# Tuning an antibody Fv against a Chryseobacterium DUF1508 protein

Target, a DUF1508 domain-containing protein from an unclassified Chryseobacterium: MNNNYNIVITETPSGYYNFILKNDKSSLLFSENYTSRSGCNNGAESLKINAKKISNYTSLKNQTKYFFIVKAANGQILAQSKKYESESKLRNEIEKIILIFENNISIINE

Starting Fv: VH: QVQLVQSGAEVKKPGSSVKVSCKASGGNIRDYAYSWVRQAPGQGLEWMGGINLEKNKTNYAQKFQGRVTITADESTSTAYMELSSLRSEDTAVYYCARTSDYSPSLAFWGQGTLVTVSS VL: DIVMTQSPDSLAVSLGERATINCKSSQSPPNSNNIIDNYAWYQQKPGQPPKLLIYWLLFNASGVPDRFSGSGSGTDFTLTISSLQAEDVAVYYCQQILGRTYTFGQGTKVEIK

Folding the sequences together gives this model.
Amino acid sequence: MNNNYNIVITETPSGYYNFILKNDKSSLLFSENYTSRSGCNNGAESLKINAKKISNYTSLKNQTKYFFIVKAANGQILAQSKKYESESKLRNEIEKIILIFENNISIINE
Amino acid sequence: QVQLVQSGAEVKKPGSSVKVSCKASGGNIRDYAYSWVRQAPGQGLEWMGGINLEKNKTNYAQKFQGRVTITADESTSTAYMELSSLRSEDTAVYYCARTSDYSPSLAFWGQGTLVTVSS
Amino acid sequence: DIVMTQSPDSLAVSLGERATINCKSSQSPPNSNNIIDNYAWYQQKPGQPPKLLIYWLLFNASGVPDRFSGSGSGTDFTLTISSLQAEDVAVYYCQQILGRTYTFGQGTKVEIK
Repeated sequence: MNNNYNIVITETPSGYYNFILKNDKSSLLFSENYTSRSGCNNGAESLKINAKKISNYTSLKNQTKYFFIVKAANGQILAQSKKYESESKLRNEIEKIILIFENNISIINE
Repeated sequence: QVQLVQSGAEVKKPGSSVKVSCKASGGNIRDYAYSWVRQAPGQGLEWMGGINLEKNKTNYAQKFQGRVTITADESTSTAYMELSSLRSEDTAVYYCARTSDYSPSLAFWGQGTLVTVSS
Repeated sequence: DIVMTQSPDSLAVSLGERATINCKSSQSPPNSNNIIDNYAWYQQKPGQPPKLLIYWLLFNASGVPDRFSGSGSGTDFTLTISSLQAEDVAVYYCQQILGRTYTFGQGTKVEIK
């Protein structure tokens, strides 16, 4: 069930662009800041492809919090997750996000 | 394949101006942000300012506000930094640097341009 | 203005030993709940321009050996060289990118003991 998630591209006040996988309630994946809209769109399109494959996910721990990243085939880091309190919750969220991307996801430019 | 090639070294008198060029290859100059970073002899790196052509925006470090002008010429793929009212403490190597496709970090650097200000 | 403070100012390490460089920012990131902060580390060898080592706090730039790693959170950040090699003699700079402003630390010189 998609639960109305989309990849939303926004321009920051500083004039950068980033994308976020989000719905009305939650933001799940966050990109780095891009210096151009075209770069950000390319990253978002790459995320749609690469986020479908569990092999492109890497689980990490930063101090006491767990998170993961999604990589492109060339090793580029496309997005990071929000932070989770346990490894088991992180694993469940990865599975949820793969299912979200198996559905039709829109890229929305705001 | 990305290259940033800067203009050659310069010797300047106090009170004058210098304009350093940075010719970029490998990509459309409008897709990236360019920064100027200087390094005085034996000292650390100092960000001076930058330009984003897509947004037609420049931003300057407070220390250099009013003395530095950063521009770019899209037709020649060249960024410029002009520093006015030169003093001896402006003697430094001046670097241009460019962002990557996916991060605002400074992934590519020019070879540096030595500017010597001597009385 | 943001101030980035590195420690130590210089560090002498035997070949094959661990080198650790700390960096502290004077400002907390505005919304750290959602993101890894936009911090970077640069290496500068004698007579060369700087080279990007670590971007987005944690991730090695292309071609950077795995012995280099970044870590940290909030205002405290660390660059670690797990096993120092001769070619790692350089000055290392941390950097914060906040809005359109780039701020470098003062640098840490790493030498072989």

The site consists mostly of strands and loops. The heavy chain meets target Glu11 to Tyr17 and Glu32 to Ser38, while the light chain covers a largely hydrophobic surface including target Phe30, Leu60, Phe67, Ile69 and Ile77. Numbering is sequential along each chain. Every structure and binding outcome here is computed by a model rather than measured.

Each variant is made from and compared with the current lead, initially the starting Fv.

## Light Gly99Asp/Arg100Gly

What happens when CDR-L3 gains an acid and loses a base?

Prediction: A far weaker binder is expected. Light Arg100 originally rests against target Ser14, with light Gly99 near target Ser14 and Tyr16. The variant cannot be placed reliably, so its contacts are unknown.

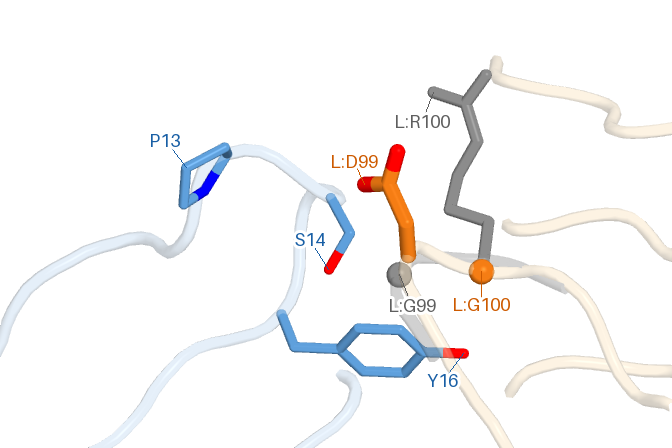
Light Gly99Asp/Arg100Gly, with old side chains gray, new ones orange, and target Pro13, Ser14 and Tyr16 blue. Only one of the repeated predictions is pictured each time, with dashes for its possible hydrogen bonds; only those that persist from model to model count as bonds in the text.

## Heavy Ser100Thr/Pro104Ala and light Phe59Ile

How does replacing two rings affect binding?

Prediction: By the model, binding is far less likely. In the lead, heavy Pro104 fits against target Tyr16, Glu32 and Asn33, and light Phe59 covers target Leu60, Ile69 and Ile77. No dependable pose emerges, perhaps because smaller side chains leave these patches underfilled.

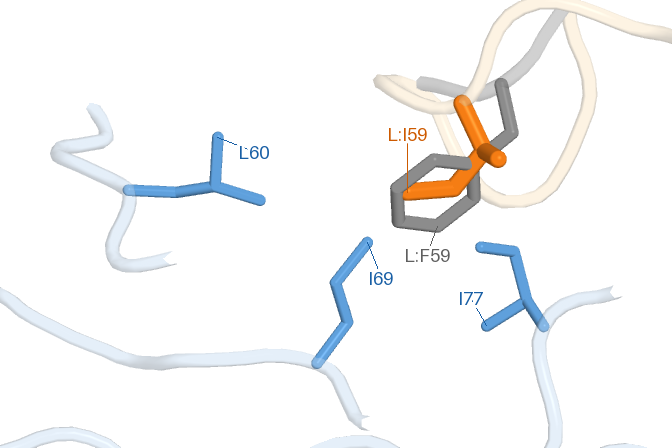
Light Phe59Ile with target Leu60, Ile69 and Ile77.

## Heavy Tyr32Trp/Asn52Leu/Thr99Ile

What does a more hydrophobic setting around target Thr35 do?

Prediction: The variant is expected to bind far more weakly. All three original residues adjoin target Thr35, and heavy Asn52 hydrogen-bonds to its backbone. The new pose is uncertain, but added bulk may crowd this spot.

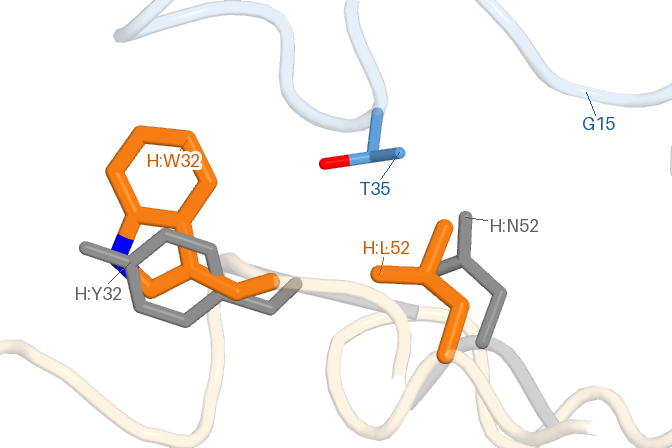
Heavy Tyr32Trp/Asn52Leu with target Gly15 and Thr35.

## Heavy Asn52Ile/Lys57Ile

How do two isoleucines fare in CDR-H2?

Prediction: This is expected to be a stronger binder and becomes the current lead. Heavy Ile52 gives up the backbone hydrogen bond to target Thr35, only grazing that residue, Ser14 and Tyr16. Heavy Ile57 makes no consistent contact. Meanwhile, heavy Asp31 gains hydrogen bonds to target Ser36 and Ser38, so the benefit may be indirect.

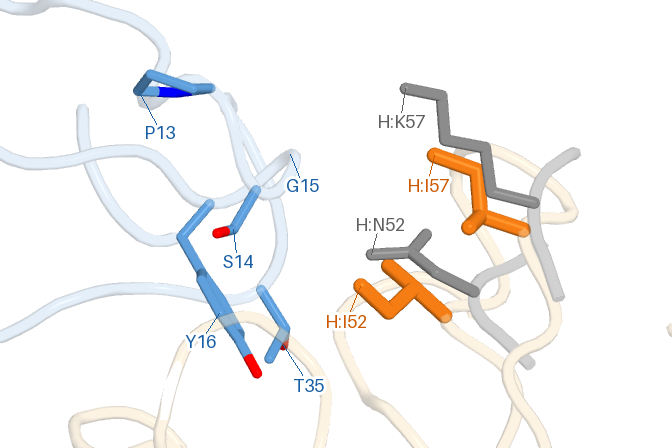
Heavy Asn52Ile/Lys57Ile with target Pro13, Ser14, Tyr16 and Thr35.

## Heavy Asp101Leu and light Trp56Met/Gly99Ala

What follows when methionine replaces the CDR-L2 tryptophan?

Prediction: The model makes binding less likely. Light Trp56 spans target Ser31, Glu32, Ile77 and Gln80, whereas methionine keeps only Glu32. The other mutated positions hardly meet the target, so losing the broad indole ring is a plausible cause.

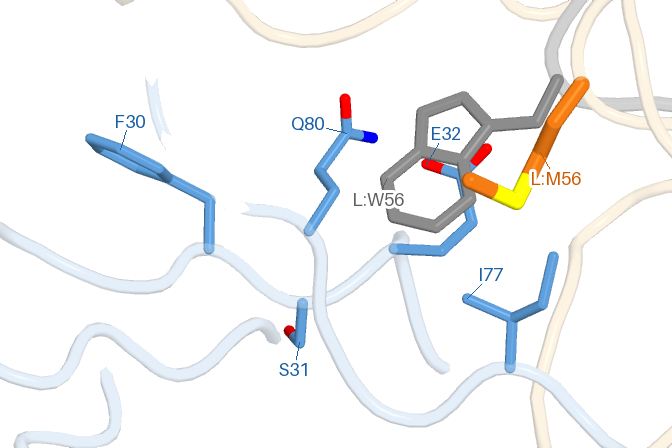
Light Trp56Met with target Ser31, Glu32, Ile77 and Gln80.

## Heavy Thr99Ser and light Ile35Val/Ile36Tyr

What comes of trimming two side chains and enlarging a third?

Prediction: Binding is more likely, by the model, and all three mutations carry forward. Heavy Ser99 hydrogen-bonds to target Thr35, where threonine only packed. Light residue 35 shifts from target Lys82 and Lys83 to Phe30, a natural partner for valine. Light Tyr36 keeps target Gln80 and adds Lys83. Their contributions cannot be separated.

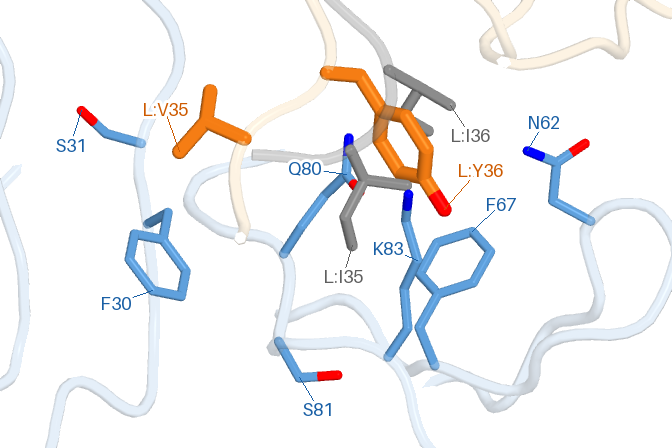
Light Ile35Val/Ile36Tyr with target Phe30, Gln80 and Lys83.

## Heavy Asn56Gly and light Tyr36Arg/Leu98Tyr

Does it matter if the new tyrosine becomes arginine?

Prediction: Expected binding is about the same, and the lead stands. Light Arg36 loses the packing on target Gln80 and Lys83, and the other two positions stay off the target. Gains elsewhere, including a hydrogen bond from heavy Lys55 to target Tyr17, may compensate.

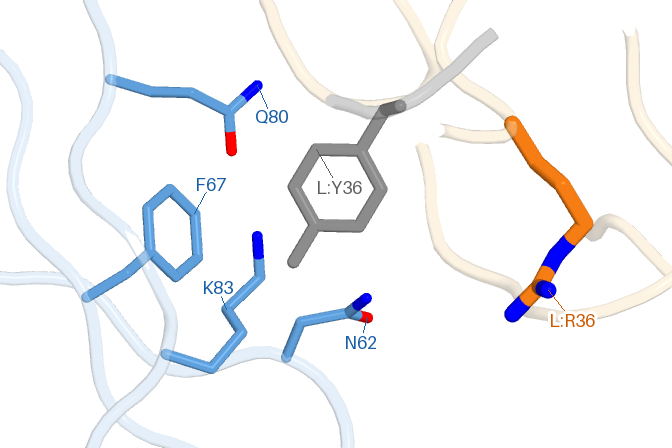
Light Tyr36Arg with target Asn62, Phe67, Gln80 and Lys83.

## Heavy Ile52Tyr/Pro104Asp

How do an aromatic ring and an acid fare beside target Tyr16?

Prediction: A much weaker binder is expected. Both original residues lean on target Tyr16, and heavy Pro104 also meets target Glu32 and Asn33. The variant has no trustworthy pose; aspartate might repel target Glu32, or tyrosine might be too large.

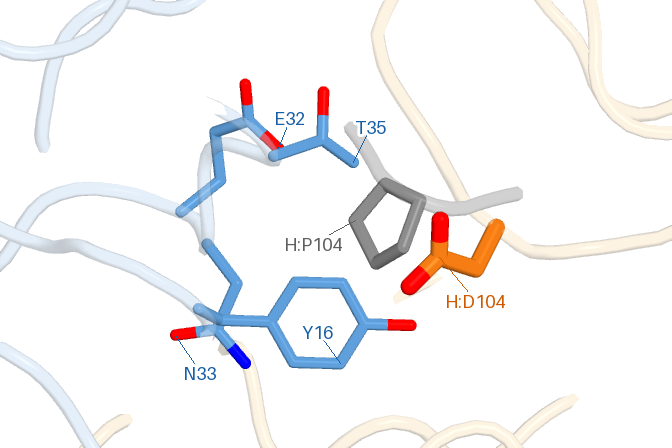
Heavy Pro104Asp with target Tyr16, Glu32 and Asn33.

## Heavy Asp31Glu/Pro104Phe and light Gly99Ala

What if three contact residues grow?

Prediction: The model finds binding far less likely and settles on no clear pose. In the lead, heavy Asp31 hydrogen-bonds to target Thr35, Ser36 and Ser38, and the light Gly99 backbone to target Tyr16. A longer acid could miss its partners, and phenylalanine may overfill the proline's niche.

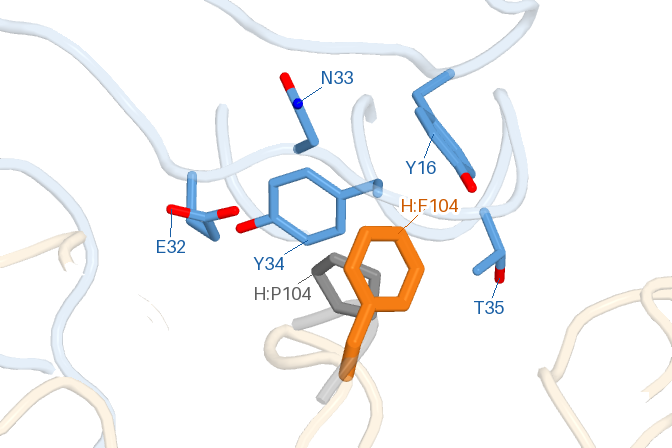
Heavy Pro104Phe with target Tyr16, Glu32, Asn33 and Tyr34.

## Heavy Ala33Gly and light Gly99Lys/Arg100Gly

What happens when the positive charge in CDR-L3 moves one position?

Prediction: The variant is about as likely to bind, by the model, and is not kept. Light Gly100 hydrogen-bonds to target Ser14 through its backbone, perhaps standing in for the arginine. Light Lys99 loses the bond to target Tyr16, and heavy Gly33 only brushes target Thr35, with little apparent cost.

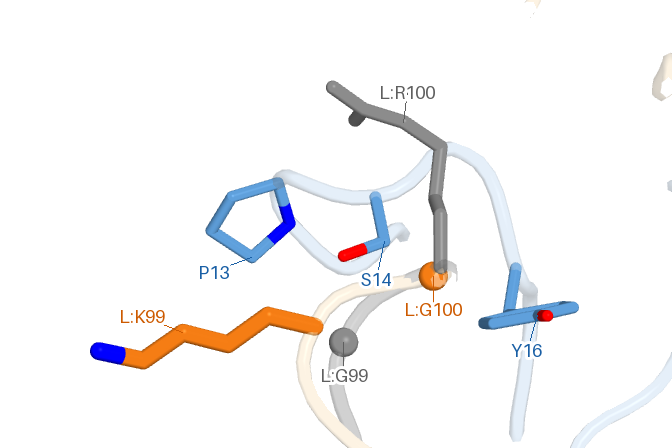
Light Gly99Lys/Arg100Gly with target Pro13, Ser14 and Tyr16.

## Heavy Glu54Asp/Lys55Arg and light Arg100Gly

Does side-chain shape matter when CDR-H2 keeps its charges?

Prediction: A stronger binder is expected, and it becomes the current lead. Heavy Arg55 retains the salt bridge to target Glu11 and adds hydrogen bonds to the backbone of target Thr12 and Tyr16, as suits a guanidinium group with several donors. Heavy Asp54 keeps target Ser36 and Arg37 and gains a hydrogen bond to Tyr17. These gains plausibly outweigh the contact with target Ser14 that light Gly100 mostly gives up.

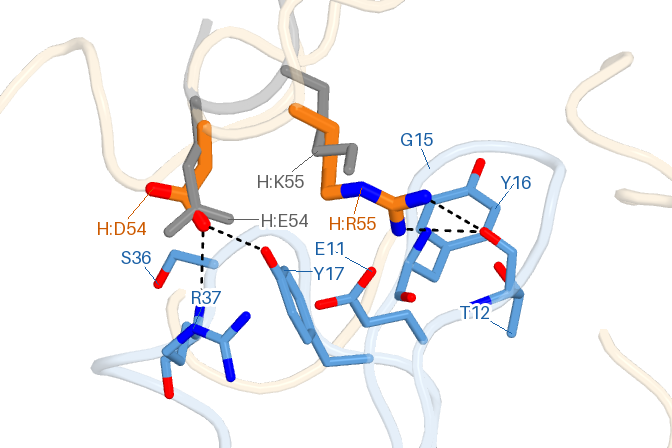
Heavy Glu54Asp/Lys55Arg with target Glu11, Thr12, Tyr16, Tyr17 and Arg37.

## Heavy Ser103Leu and light Tyr36Val/Tyr55Phe

What is the effect of removing three hydroxyl groups?

Prediction: This variant is far less likely to bind, by the model. Heavy Leu103 still touches target Glu32 but cannot hydrogen-bond to it as serine does. Bonds from heavy Asp31 to target Ser38 and heavy Ser99 to target Thr35 also disappear. New packing of light Val36 on target Phe30 and light Phe55 on target Ile77 apparently cannot compensate.

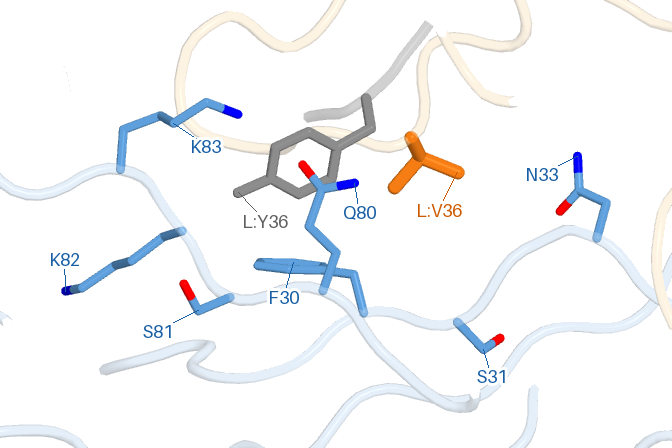
Light Tyr36Val with target Phe30, Gln80 and Lys83.

## Heavy Leu53Val/Asn56Gly and light Asn34Gly

What does shrinking three noncontacting residues do?

Prediction: Expected binding is essentially unchanged, so the lead stays. The light Gly34 backbone gains a hydrogen bond to target Lys83, and light Tyr36 reaches target Asn62 and Phe67. Heavy Arg55 loses its bond to target Tyr16, possibly offsetting these gains.

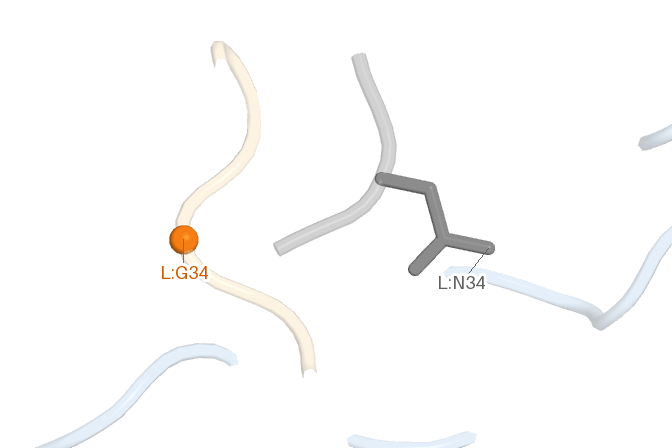
Light Asn34Gly, with the old binder laid onto the new pose and no target residue close enough to draw.

## Heavy Ser103Gly and light Tyr36Ile/Asn38Ser

What if the serine near target Glu32 comes from the light chain?

Prediction: The variant is expected to be a weaker binder. Light Ser38 gains a hydrogen bond to target Glu32 while heavy Gly103 loses its own, and light Ile36 merely skims target Asn33. Contacts of heavy Arg55 with target Tyr16 and light Leu58 with target Asn62 also lapse, suggesting a poorer overall fit.

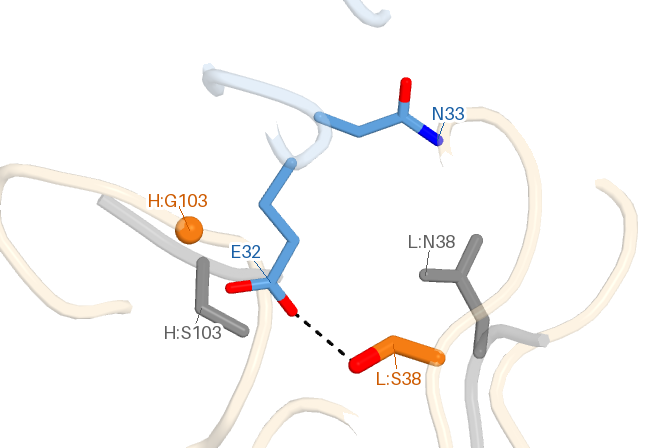
Heavy Ser103Gly and light Asn38Ser with target Glu32 and Asn33.

## Heavy Ser99Gln and light Asn33Glu/Asn38His

How do larger polar residues fare?

Prediction: Binding becomes much less likely, by the model, with no reliable pose. In the lead, heavy Ser99 hydrogen-bonds to target Thr35, and the two light asparagines lie loosely by target Phe30, Glu32 and Asn33. Glutamine may be too long for the serine's place.

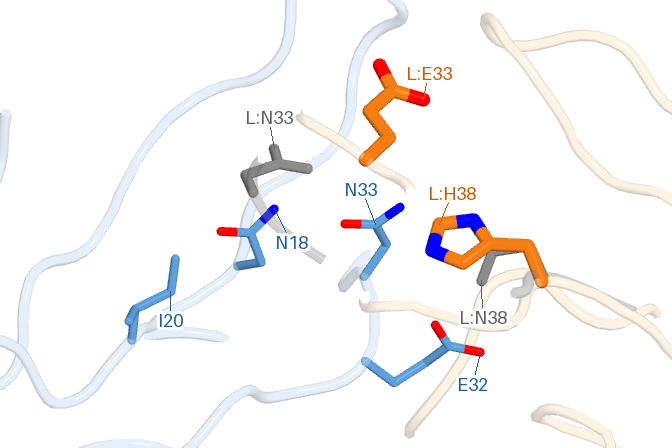
Light Asn33Glu/Asn38His laid onto the earlier design's pose, with target Asn18, Ile20, Glu32 and Asn33.

## Heavy Asp101Pro and light Gly99Asn

What does another proline do in CDR-H3?

Prediction: A comparable binder is expected, and the lead is retained. Both positions touch the target only faintly, before and after. A new hydrogen bond from light Tyr102 to target Tyr16 may balance the one lost between heavy Ser99 and target Thr35.

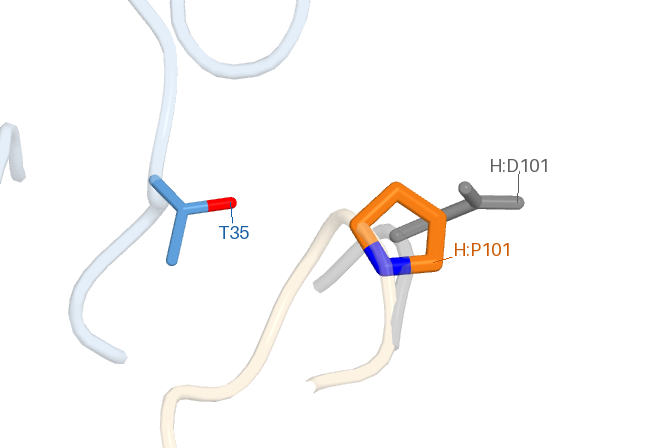
Heavy Asp101Pro with target Thr35.

## Heavy Arg55Tyr and light Asn34Phe/Asn38Tyr

What follows when three polar residues become aromatic?

Prediction: The expected result is a far weaker binder. Tyrosine cannot reproduce the salt bridge from heavy Arg55 to target Glu11, and a ring at light 38 might crowd target Glu32 and Asn33. With the pose unresolved, both explanations remain tentative.

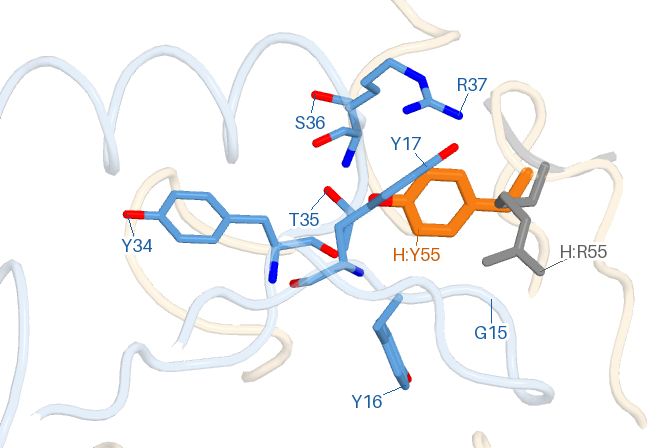
Heavy Arg55Tyr laid onto the earlier design's pose, with target Gly15, Tyr16 and Tyr17.

## Heavy Asn52Ile/Glu54Asp/Lys55Arg/Lys57Ile/Thr99Ser and light Ile35Val/Ile36Tyr/Arg100Gly

The best design overall carries these mutations. It has a confidently modelled interface and is expected to be a far stronger binder than the starting Fv.

Final Fv: VH: QVQLVQSGAEVKKPGSSVKVSCKASGGNIRDYAYSWVRQAPGQGLEWMGGIILDRNITNYAQKFQGRVTITADESTSTAYMELSSLRSEDTAVYYCARSSDYSPSLAFWGQGTLVTVSS VL: DIVMTQSPDSLAVSLGERATINCKSSQSPPNSNNVYDNYAWYQQKPGQPPKLLIYWLLFNASGVPDRFSGSGSGTDFTLTISSLQAEDVAVYYCQQILGGTYTFGQGTKVEIK

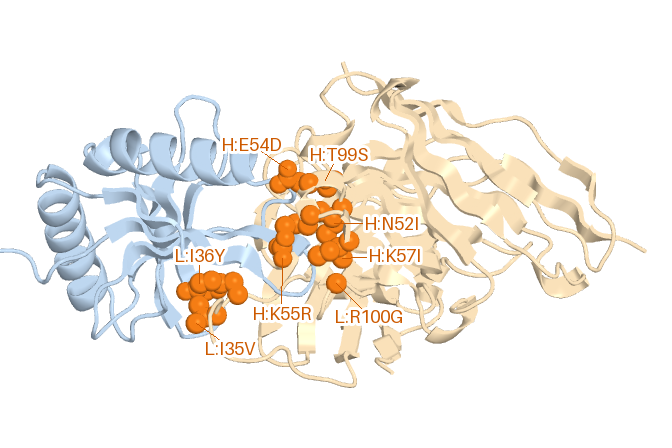
The whole final complex, with the target pale blue, the binder pale orange and side chains that differ from the start as orange spheres.

## What this target wants from a binder

On the heavy chain, the predictions favor closely fitted polar contacts: Arg55 for target Glu11 and the nearby backbone, short acids at 31 and 54 for target Thr35 to Ser38 and Tyr17, and serines at 99 and 103 for target Thr35 and Glu32. Compact nonpolar residues, heavy Ile52 and Pro104, flank target Tyr16.

On the light chain, they favor hydrophobic coverage: broad Trp56 across target Phe30 to Glu32 and Ile77, Phe59 over target Leu60, Ile69 and Ile77, Leu58 on target Phe67, and Val35 on target Phe30. Light 36, 99 and 100 appear more permissive, depending on accompanying mutations.

The predictions disfavor replacing heavy Pro104, putting bulky residues at heavy 99 or light 38, shrinking the CDR-L2 aromatics, and removing the heavy-chain partners of target Glu11 and Glu32. Because every variant combines mutations, these preferences are inferences rather than isolated effects.